Client: A phenylalanine stands out at this site, on a strand beside a helix. The target is a ubiquitin-like domain-containing protein: MSGENESGSPSAERNEAPAGGEHLNIKVTDNNNEVFFKIKRSTKLEKLMTAFCERQGKNVDSVRFLFEGQRVQKTDTPDSLEMTDGDTLEVHQEQVGGGSC

My starting binder is a nanobody, numbered sequentially along its chain: QVQLQESGGGLEQPGGSLRLSCATSGVSDNILSVGWYRQAPGKQRELVATFFDPDLELYADFVEGRFTISRDNAKNTVYLQMNGLRPEDTAVYYCHAKIRHGDAGTESNYWGQGTQVTVSS

Here is the predicted structure of the unmutated complex.
């Protein structure tokens, strides 16, 4: 059965064939907190990184985001990293005092 | 000029549902984000869900898939569908928008008046 989203969103099921989801659900965690993002596959992850840091009260330059051990760049997209639904980004503190900004 | 008006709050039973609405008006510039915060008595205001552009939705961990943010551009309205309500969801829910004015980017934050959501048996 379809979901119960009756809020008047214009995205009716008749408008698109069941293409693979254009949006992904991505968890972002820093070991203490988890945040869920729903993001379009073509959207630059800069928006996600900025949104996470604003929520946490952190400077985006003070942290780094990793996907499968690789650093996520601001220009990466879920498509460019070949992410799938339910994938996780890990947030780690940048090294203070000696690292690049 | 910019106005945010919330509606749809009320009293519900645990497990119930509510849909909050936030009508936006007076916006002619770039909306950087629009969404919902809540504040329970004696607690600090906390993010619930927000749009950062139509391509990105953020949800707090306590939402646990129960709430969905959406919008209707024809009505300039943002919605929060709240399902599976729990007593701890009791709070005043505020609509919030951050808007960038001009290319140089003065950013302003706008808040609605709040709508009360109460979940109790």

Consultant: That is the target's Phe37. The nanobody's CDR2 loop pairs with its strand through backbone hydrogen bonds and reaches across to the helix. However believable they seem, all the structures and binding effects here are computed, not measured.

Client: What about L56Y? The binder's Leu56 nestles against target Phe37, Ile39, Lys47 and Leu48.

Consultant: The calculation strongly disfavors it, and no reliable pose emerges. The pocket between strand and helix probably cannot hold a bulky, polar-tipped ring.

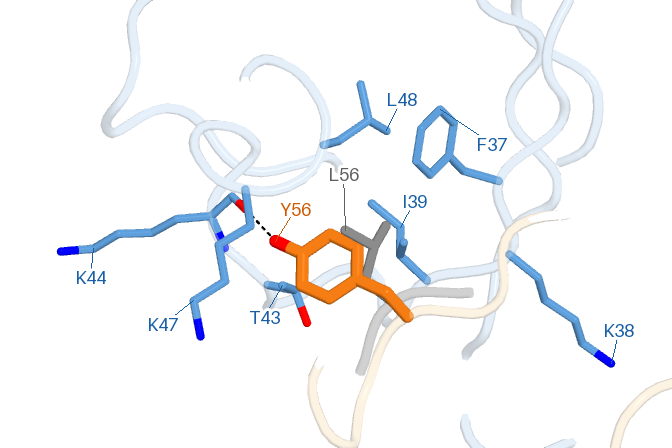
L56Y near target Phe37, Ile39, Lys47 and Leu48, with the old side chain gray, the new one orange and target residues blue. Throughout, dashed lines are the polar contacts of just the one model drawn; the description keeps to bonds found in a majority of the models.

Client: And L56Y with D55L and K98N? Besides Leu56's pocket, that involves Asp55, hydrogen-bonded to target Thr43 and the Lys40 backbone, and CDR3's Lys98, salt-bridged to target Glu54.

Consultant: This mutant is a far poorer predicted binder, also without a trustworthy pose. Tyr56 could account for that alone, so the other mutations cannot be judged.

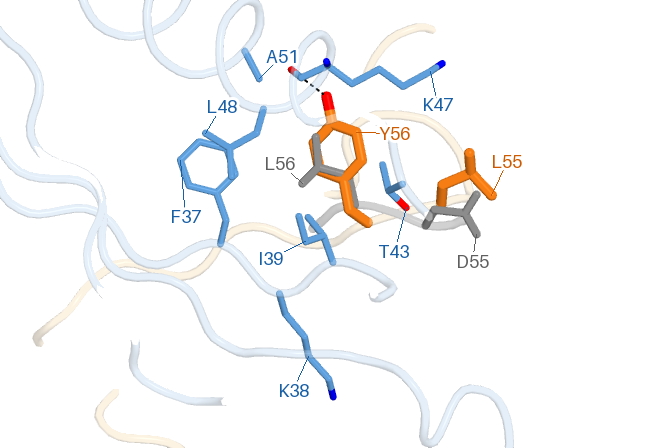
L56Y and D55L near target Phe37, Ile39, Thr43 and Lys47.

Client: What does F52Y do? Phe52, in CDR2, rests on Ala51 of the target helix.

Consultant: It is computed to be favorable and becomes the current lead. Tyr52 still covers Ala51. Its hydroxyl may suit the polar surroundings, though no new contact accounts for the gain.

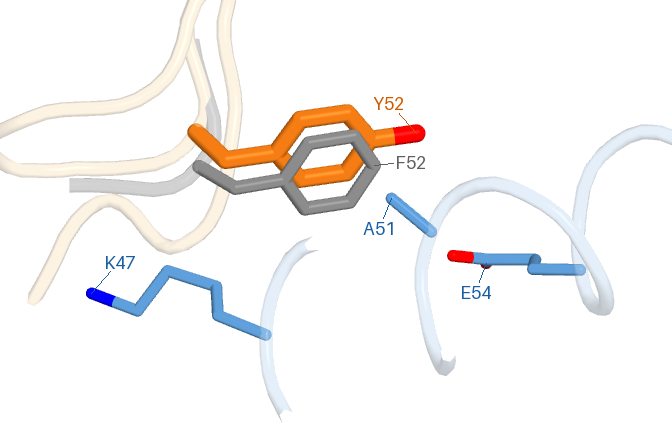
F52Y beside target Lys47, Ala51 and Glu54.

Client: How about Y59M? Tyr59 pairs its backbone with target Phe36.

Consultant: The calculation disfavors it heavily. The backbone bond survives, but the binder's Leu58 loses its packing on target Arg55. Perhaps the ring helps position this stretch.

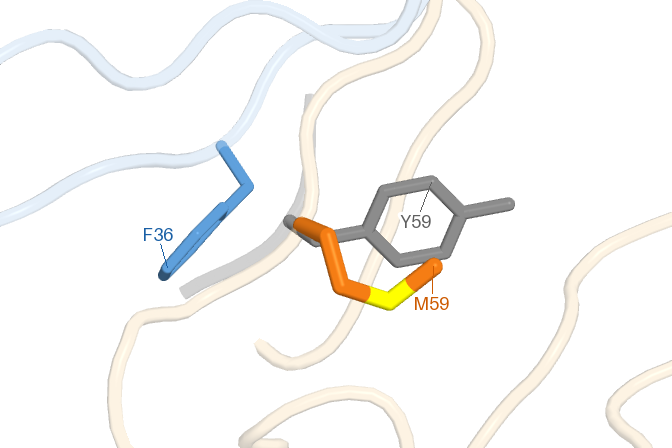
Y59M beside target Phe36.

Client: And D53I? In the current lead, Asp53 only grazes target Lys47.

Consultant: That is a better predicted binder, so Ile53 joins Tyr52 in the current lead. A hydrogen bond involving the backbone forms with Lys47, while binder Asp55 loses its bond to target Lys40. The loop may settle differently, rather than gain anything from the greasy side chain itself.

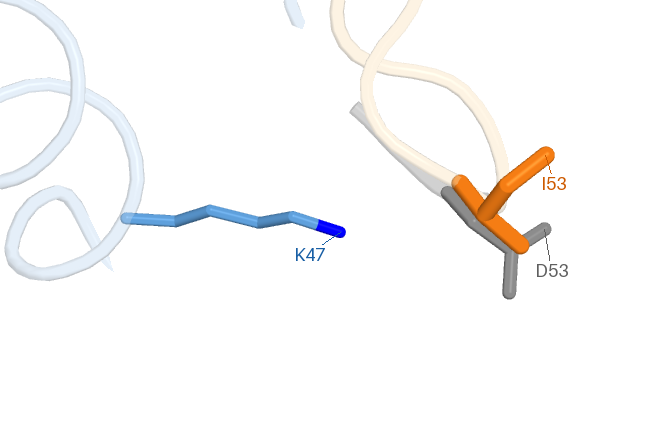
D53I beside target Lys47.

Client: What about Y52T, replacing the ring on target Ala51?

Consultant: It is computed to be very unfavorable. Thr52 hardly reaches Ala51, and Ile53's bond to target Lys47 disappears. Alanine offers little surface, so covering it probably takes a large side chain.

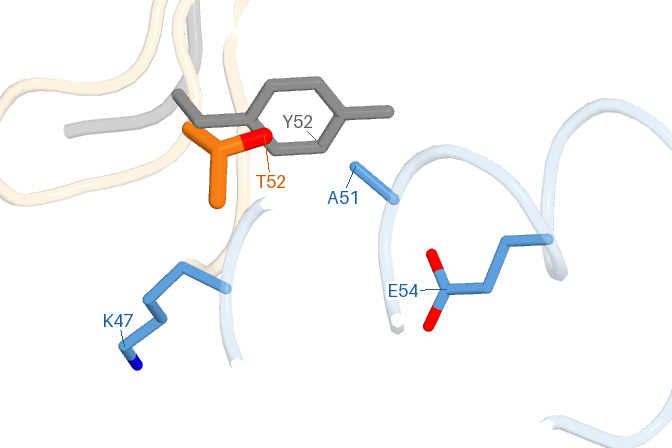
Y52T near target Lys47, Ala51 and Glu54.

Client: And L58V? Leu58 lies against target Phe37.

Consultant: The mutant is a poorer predicted binder. Val58 still meets Phe37, and Tyr52 even gains a hydrogen bond to target Glu54, so the contacts leave the loss unexplained. Valine may fit less snugly.

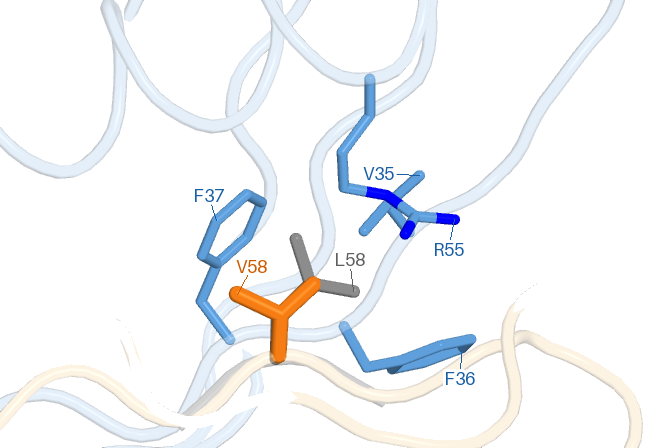
L58V near target Val35, Phe37 and Arg55, with the old binder superimposed on the new pose.

Client: What of Y59M now that Ile53 is present? Tyr59 still pairs with target Phe36.

Consultant: Again it is strongly disfavored by the calculation, with the backbone bond intact. The contacts offer no explanation, but the repeat suggests that the tyrosine side chain matters, possibly by bracing the nanobody itself.

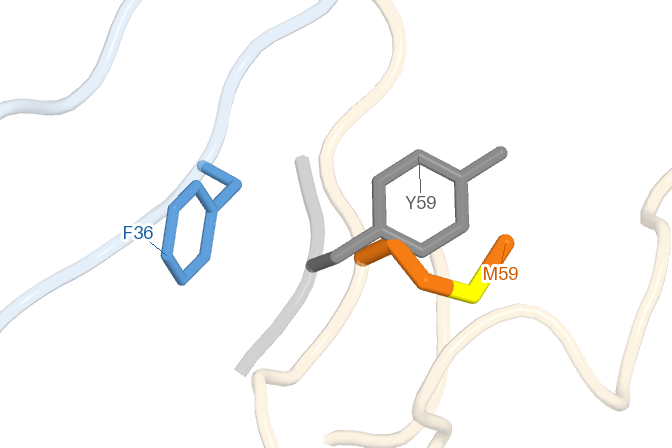
Y59M alongside target Phe36.

Client: Consider Y52K, D55H and E57Q. Tyr52 covers target Ala51, Asp55 brushes His23, Lys38, Lys40 and Thr43, and Glu57 packs against Lys38 and pairs with its backbone.

Consultant: Together they are computed to be highly unfavorable, with no dependable pose. Losing the ring and shifting the charge toward positive near the target's lysines could both hurt, but their shares cannot be separated.

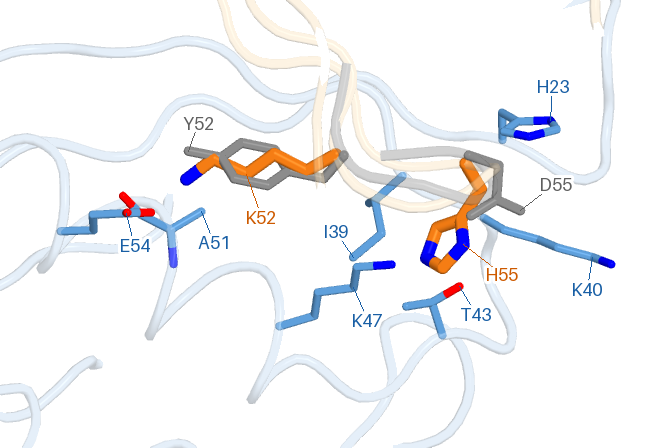
Y52K and D55H near target Lys40, Lys47 and Ala51, with the mutant superimposed on the earlier pose.

Client: What about I53D, P54E and E57Q? Ile53 hydrogen-bonds to target Lys47, Pro54 just skims that lysine, and Glu57 pairs with target Lys38.

Consultant: The calculation favors this mutant, which becomes the current lead. The restored Asp53 salt-bridges to Lys47, binder Glu54 makes a hydrogen bond involving the backbone with target His23, and Gln57 keeps the strand pairing. Asp55 regains its bond to target Lys40, packs on Thr43 and also bridges to Lys47. An acidic turn plausibly suits this basic patch, though no single mutation can take the credit.

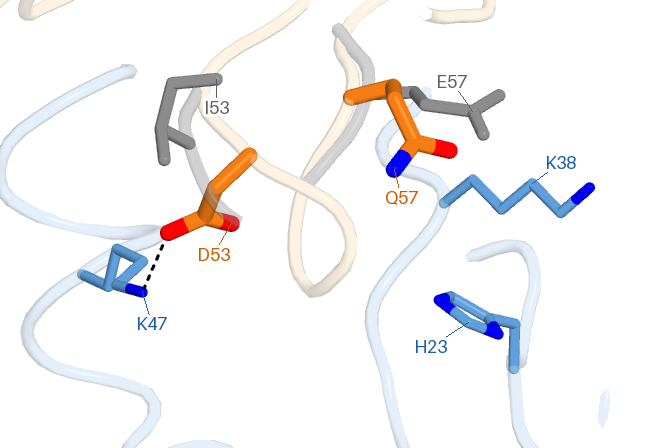
E57Q and I53D near target His23, Lys38 and Lys47.

Client: And L56V, where leucine touches target Phe37, Ile39, Lys47 and Leu48?

Consultant: It is a much poorer predicted binder. Val56 no longer reaches Leu48, and the binder's turn loses its bonds to target His23 and Lys40 and its packing on Thr43. Filling the pocket seems to steady the neighboring loop too.

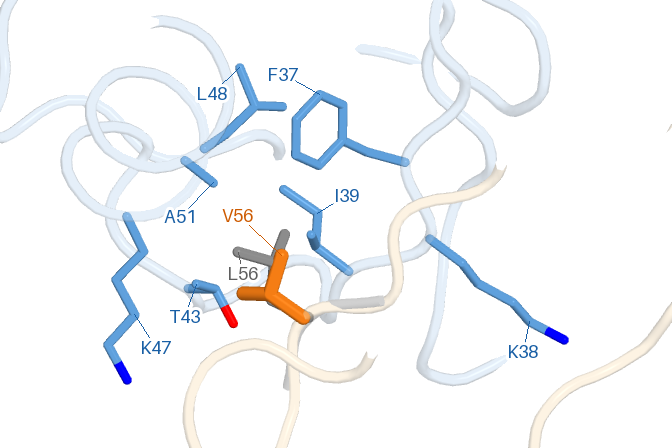
L56V among target Phe37, Ile39, Lys47 and Leu48.

Client: How do N30I, Q57M and L58M fare? Asn30, in CDR1, has no lasting target contact, Gln57 pairs with target Lys38, and Leu58 lies on Phe37 and Arg55.

Consultant: They are computed to be about neutral, so the current lead stays. Ile30 makes no stable contact either. Met57 adds packing on Lys38, and Met58 adds Val35 to leucine's partners. Flexible methionine appears tolerated, although opposing effects could cancel.

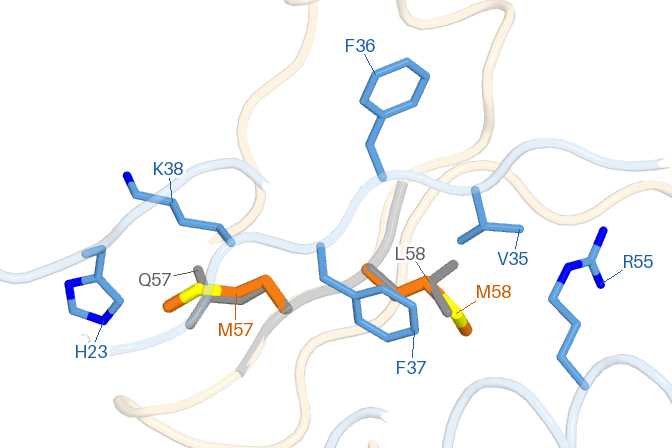
L58M and Q57M near target Val35, Phe37, Lys38 and Arg55.

Client: What about Y52F, D53Y and L56N? Tyr52 now hydrogen-bonds to target Arg55 besides covering Ala51, Asp53 bridges to Lys47, and Leu56 fills its pocket.

Consultant: The calculation strongly disfavors the combination. Phe52 packs on target Phe37, Lys47 and Ala51 but cannot make the hydrogen bond, and Tyr53 trades the salt bridge for packing. Asn56 leaves Phe37 and Leu48 to bond with Thr43 and the Lys40 backbone, while the turn loses its bonds to His23 and Lys40. Vacating the pocket is a likely cost, though not isolated here.

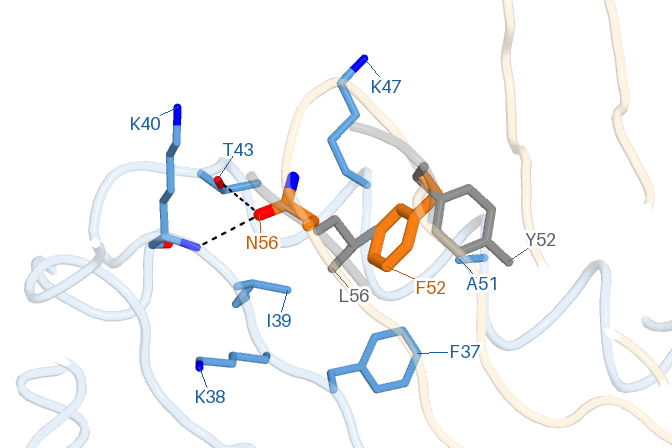
L56N and Y52F near target Phe37, Lys40, Thr43 and Ala51.

Client: And S33F? Ser33, in CDR1, has no persistent contact with the target.

Consultant: Predicted binding is essentially unchanged, and the mutation is not kept. Phe33 finds no steady partner, so its extra surface presumably goes unused.

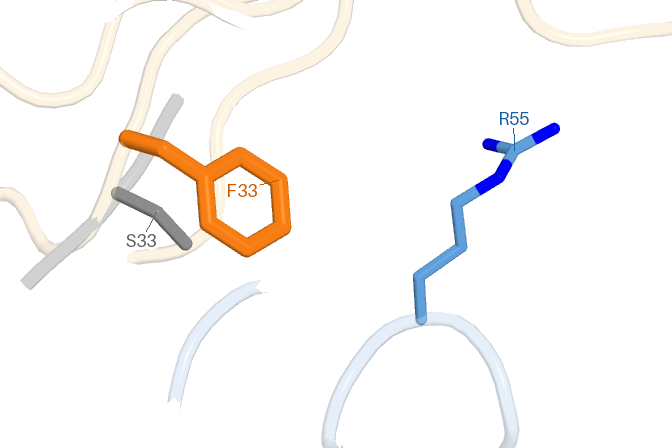
S33F with target Arg55.

Client: What does D55P do? Asp55 pairs its backbone with target Lys40, packs there and on Thr43, and bridges to Lys47.

Consultant: It is computed to be unfavorable. Only the packing on Lys40 remains. Proline has neither a backbone NH nor a charge, which could explain the loss of both polar links.

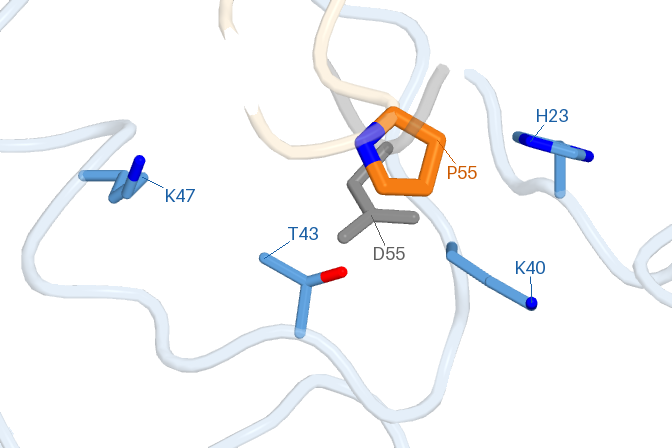
D55P near target Lys40, Thr43 and Lys47.

Client: And Q57M alone, where Gln57 pairs with the backbone of target Lys38?

Consultant: The calculation shows no real preference, so Gln57 stays. Met57 preserves the pairing and adds packing on Lys38. This position seems to work mainly through its backbone.

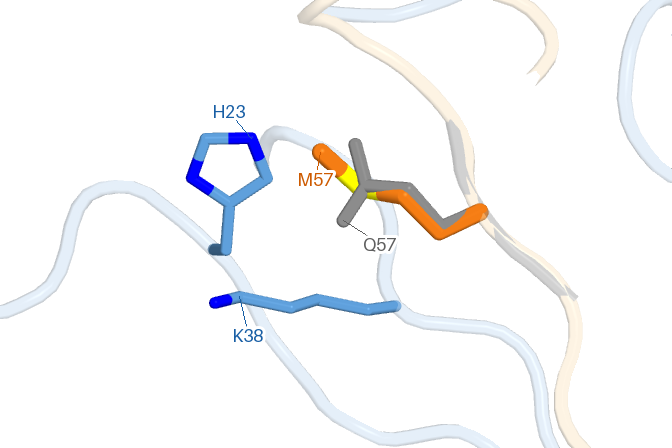
Q57M near target His23 and Lys38.

Client: How about L58F? Leu58 sits against target Phe37 and Arg55.

Consultant: That mutant is a poorer predicted binder, although Phe58 keeps both partners and adds Val35. With valine also disfavored and methionine apparently tolerated, I infer that a medium-sized side chain fits best.

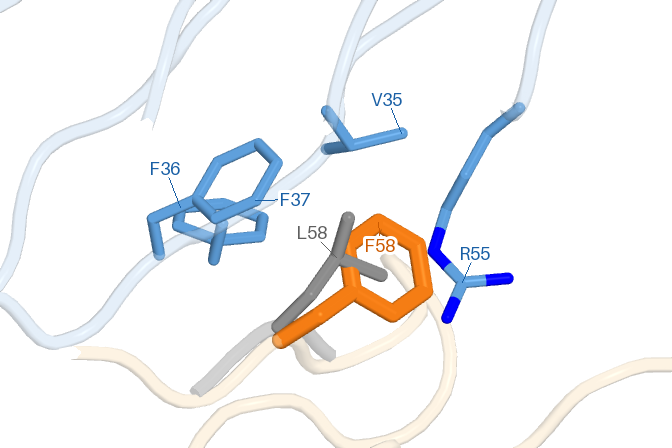
L58F near target Val35, Phe37 and Arg55.

Client: What about T50I, Y52I and L56E? Thr50 and Tyr52 hydrogen-bond to target Arg55, Tyr52 covers Ala51, and Leu56 occupies the pocket.

Consultant: This is computed to be very unfavorable. Both bonds to Arg55 vanish, with Ile50 out of steady contact and Ile52 only brushing target Phe37 and Ala51. Glu56 touches Ile39 and Lys47 and bonds to the Leu48 backbone, but loses Phe37. Binder Asp55 gains a salt bridge to target Lys40, and CDR3's Glu107 no longer crowds the like-charged target Glu54. Those gains probably cannot offset the lost contacts and a charge in a greasy pocket.

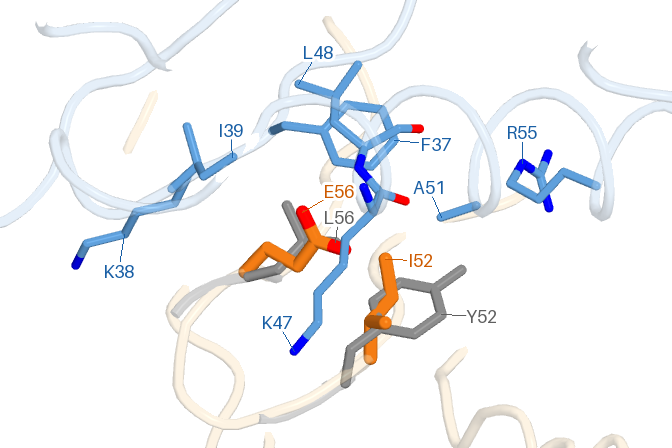
L56E and Y52I near target Phe37, Leu48, Ala51 and Arg55.

Client: And L56K, replacing the leucine against target Phe37, Ile39, Lys47 and Leu48?

Consultant: It is heavily disfavored by the calculation, with no credible pose. Lysine would presumably bury a positive charge right beside target Lys47.

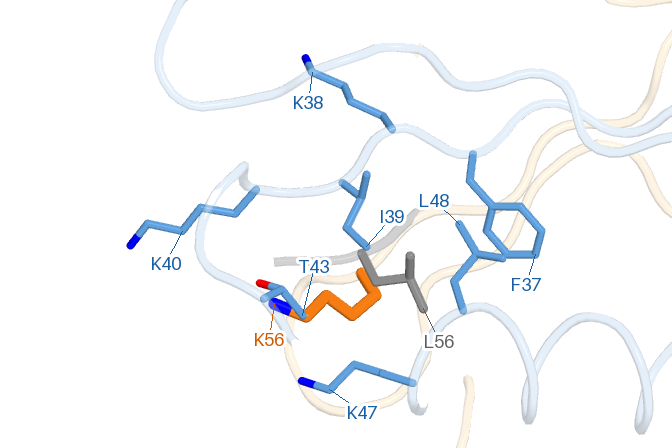
L56K near target Phe37, Ile39, Lys47 and Leu48, with the mutant superimposed on the earlier pose.

Client: Which design is best overall?

Consultant: The current lead, carrying F52Y, P54E and E57Q, with position 53 back to aspartate. It is a far better predicted binder than the start, and its interface is modelled with confidence: QVQLQESGGGLEQPGGSLRLSCATSGVSDNILSVGWYRQAPGKQRELVATFYDEDLQLYADFVEGRFTISRDNAKNTVYLQMNGLRPEDTAVYYCHAKIRHGDAGTESNYWGQGTQVTVSS

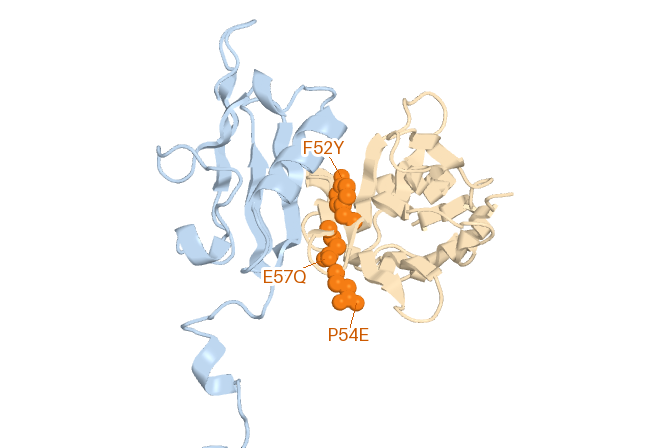
The whole final complex, with the target pale blue, the binder pale orange and side chains that differ from the start as orange spheres.

Client: So what does this target want from a binder?

Consultant: The predictions favor a CDR2 that pairs with the target's strand at Phe36, Lys38 and Lys40 and puts Leu56 into the pocket of Phe37, Ile39, Lys47 and Leu48. They favor binder Tyr52 over target Ala51, a medium-sized hydrophobic residue at 58 against Phe37, and tyrosine over methionine at 59.

Around that core, the favored design has an acidic turn at binder 53 to 55, whose aspartates meet target Lys47. Binder Tyr37, Thr50 and Tyr52 hydrogen-bond to target Arg55, and Lys98 bridges to target Glu54, though these links are not tested in isolation. Position 57 accepts glutamine or methionine, and the CDR1 mutations bring no evident gain.

By these predictions, avoid a smaller, bulkier or charged residue at binder 56, a small one at 52, proline at 55, and valine or phenylalanine at 58.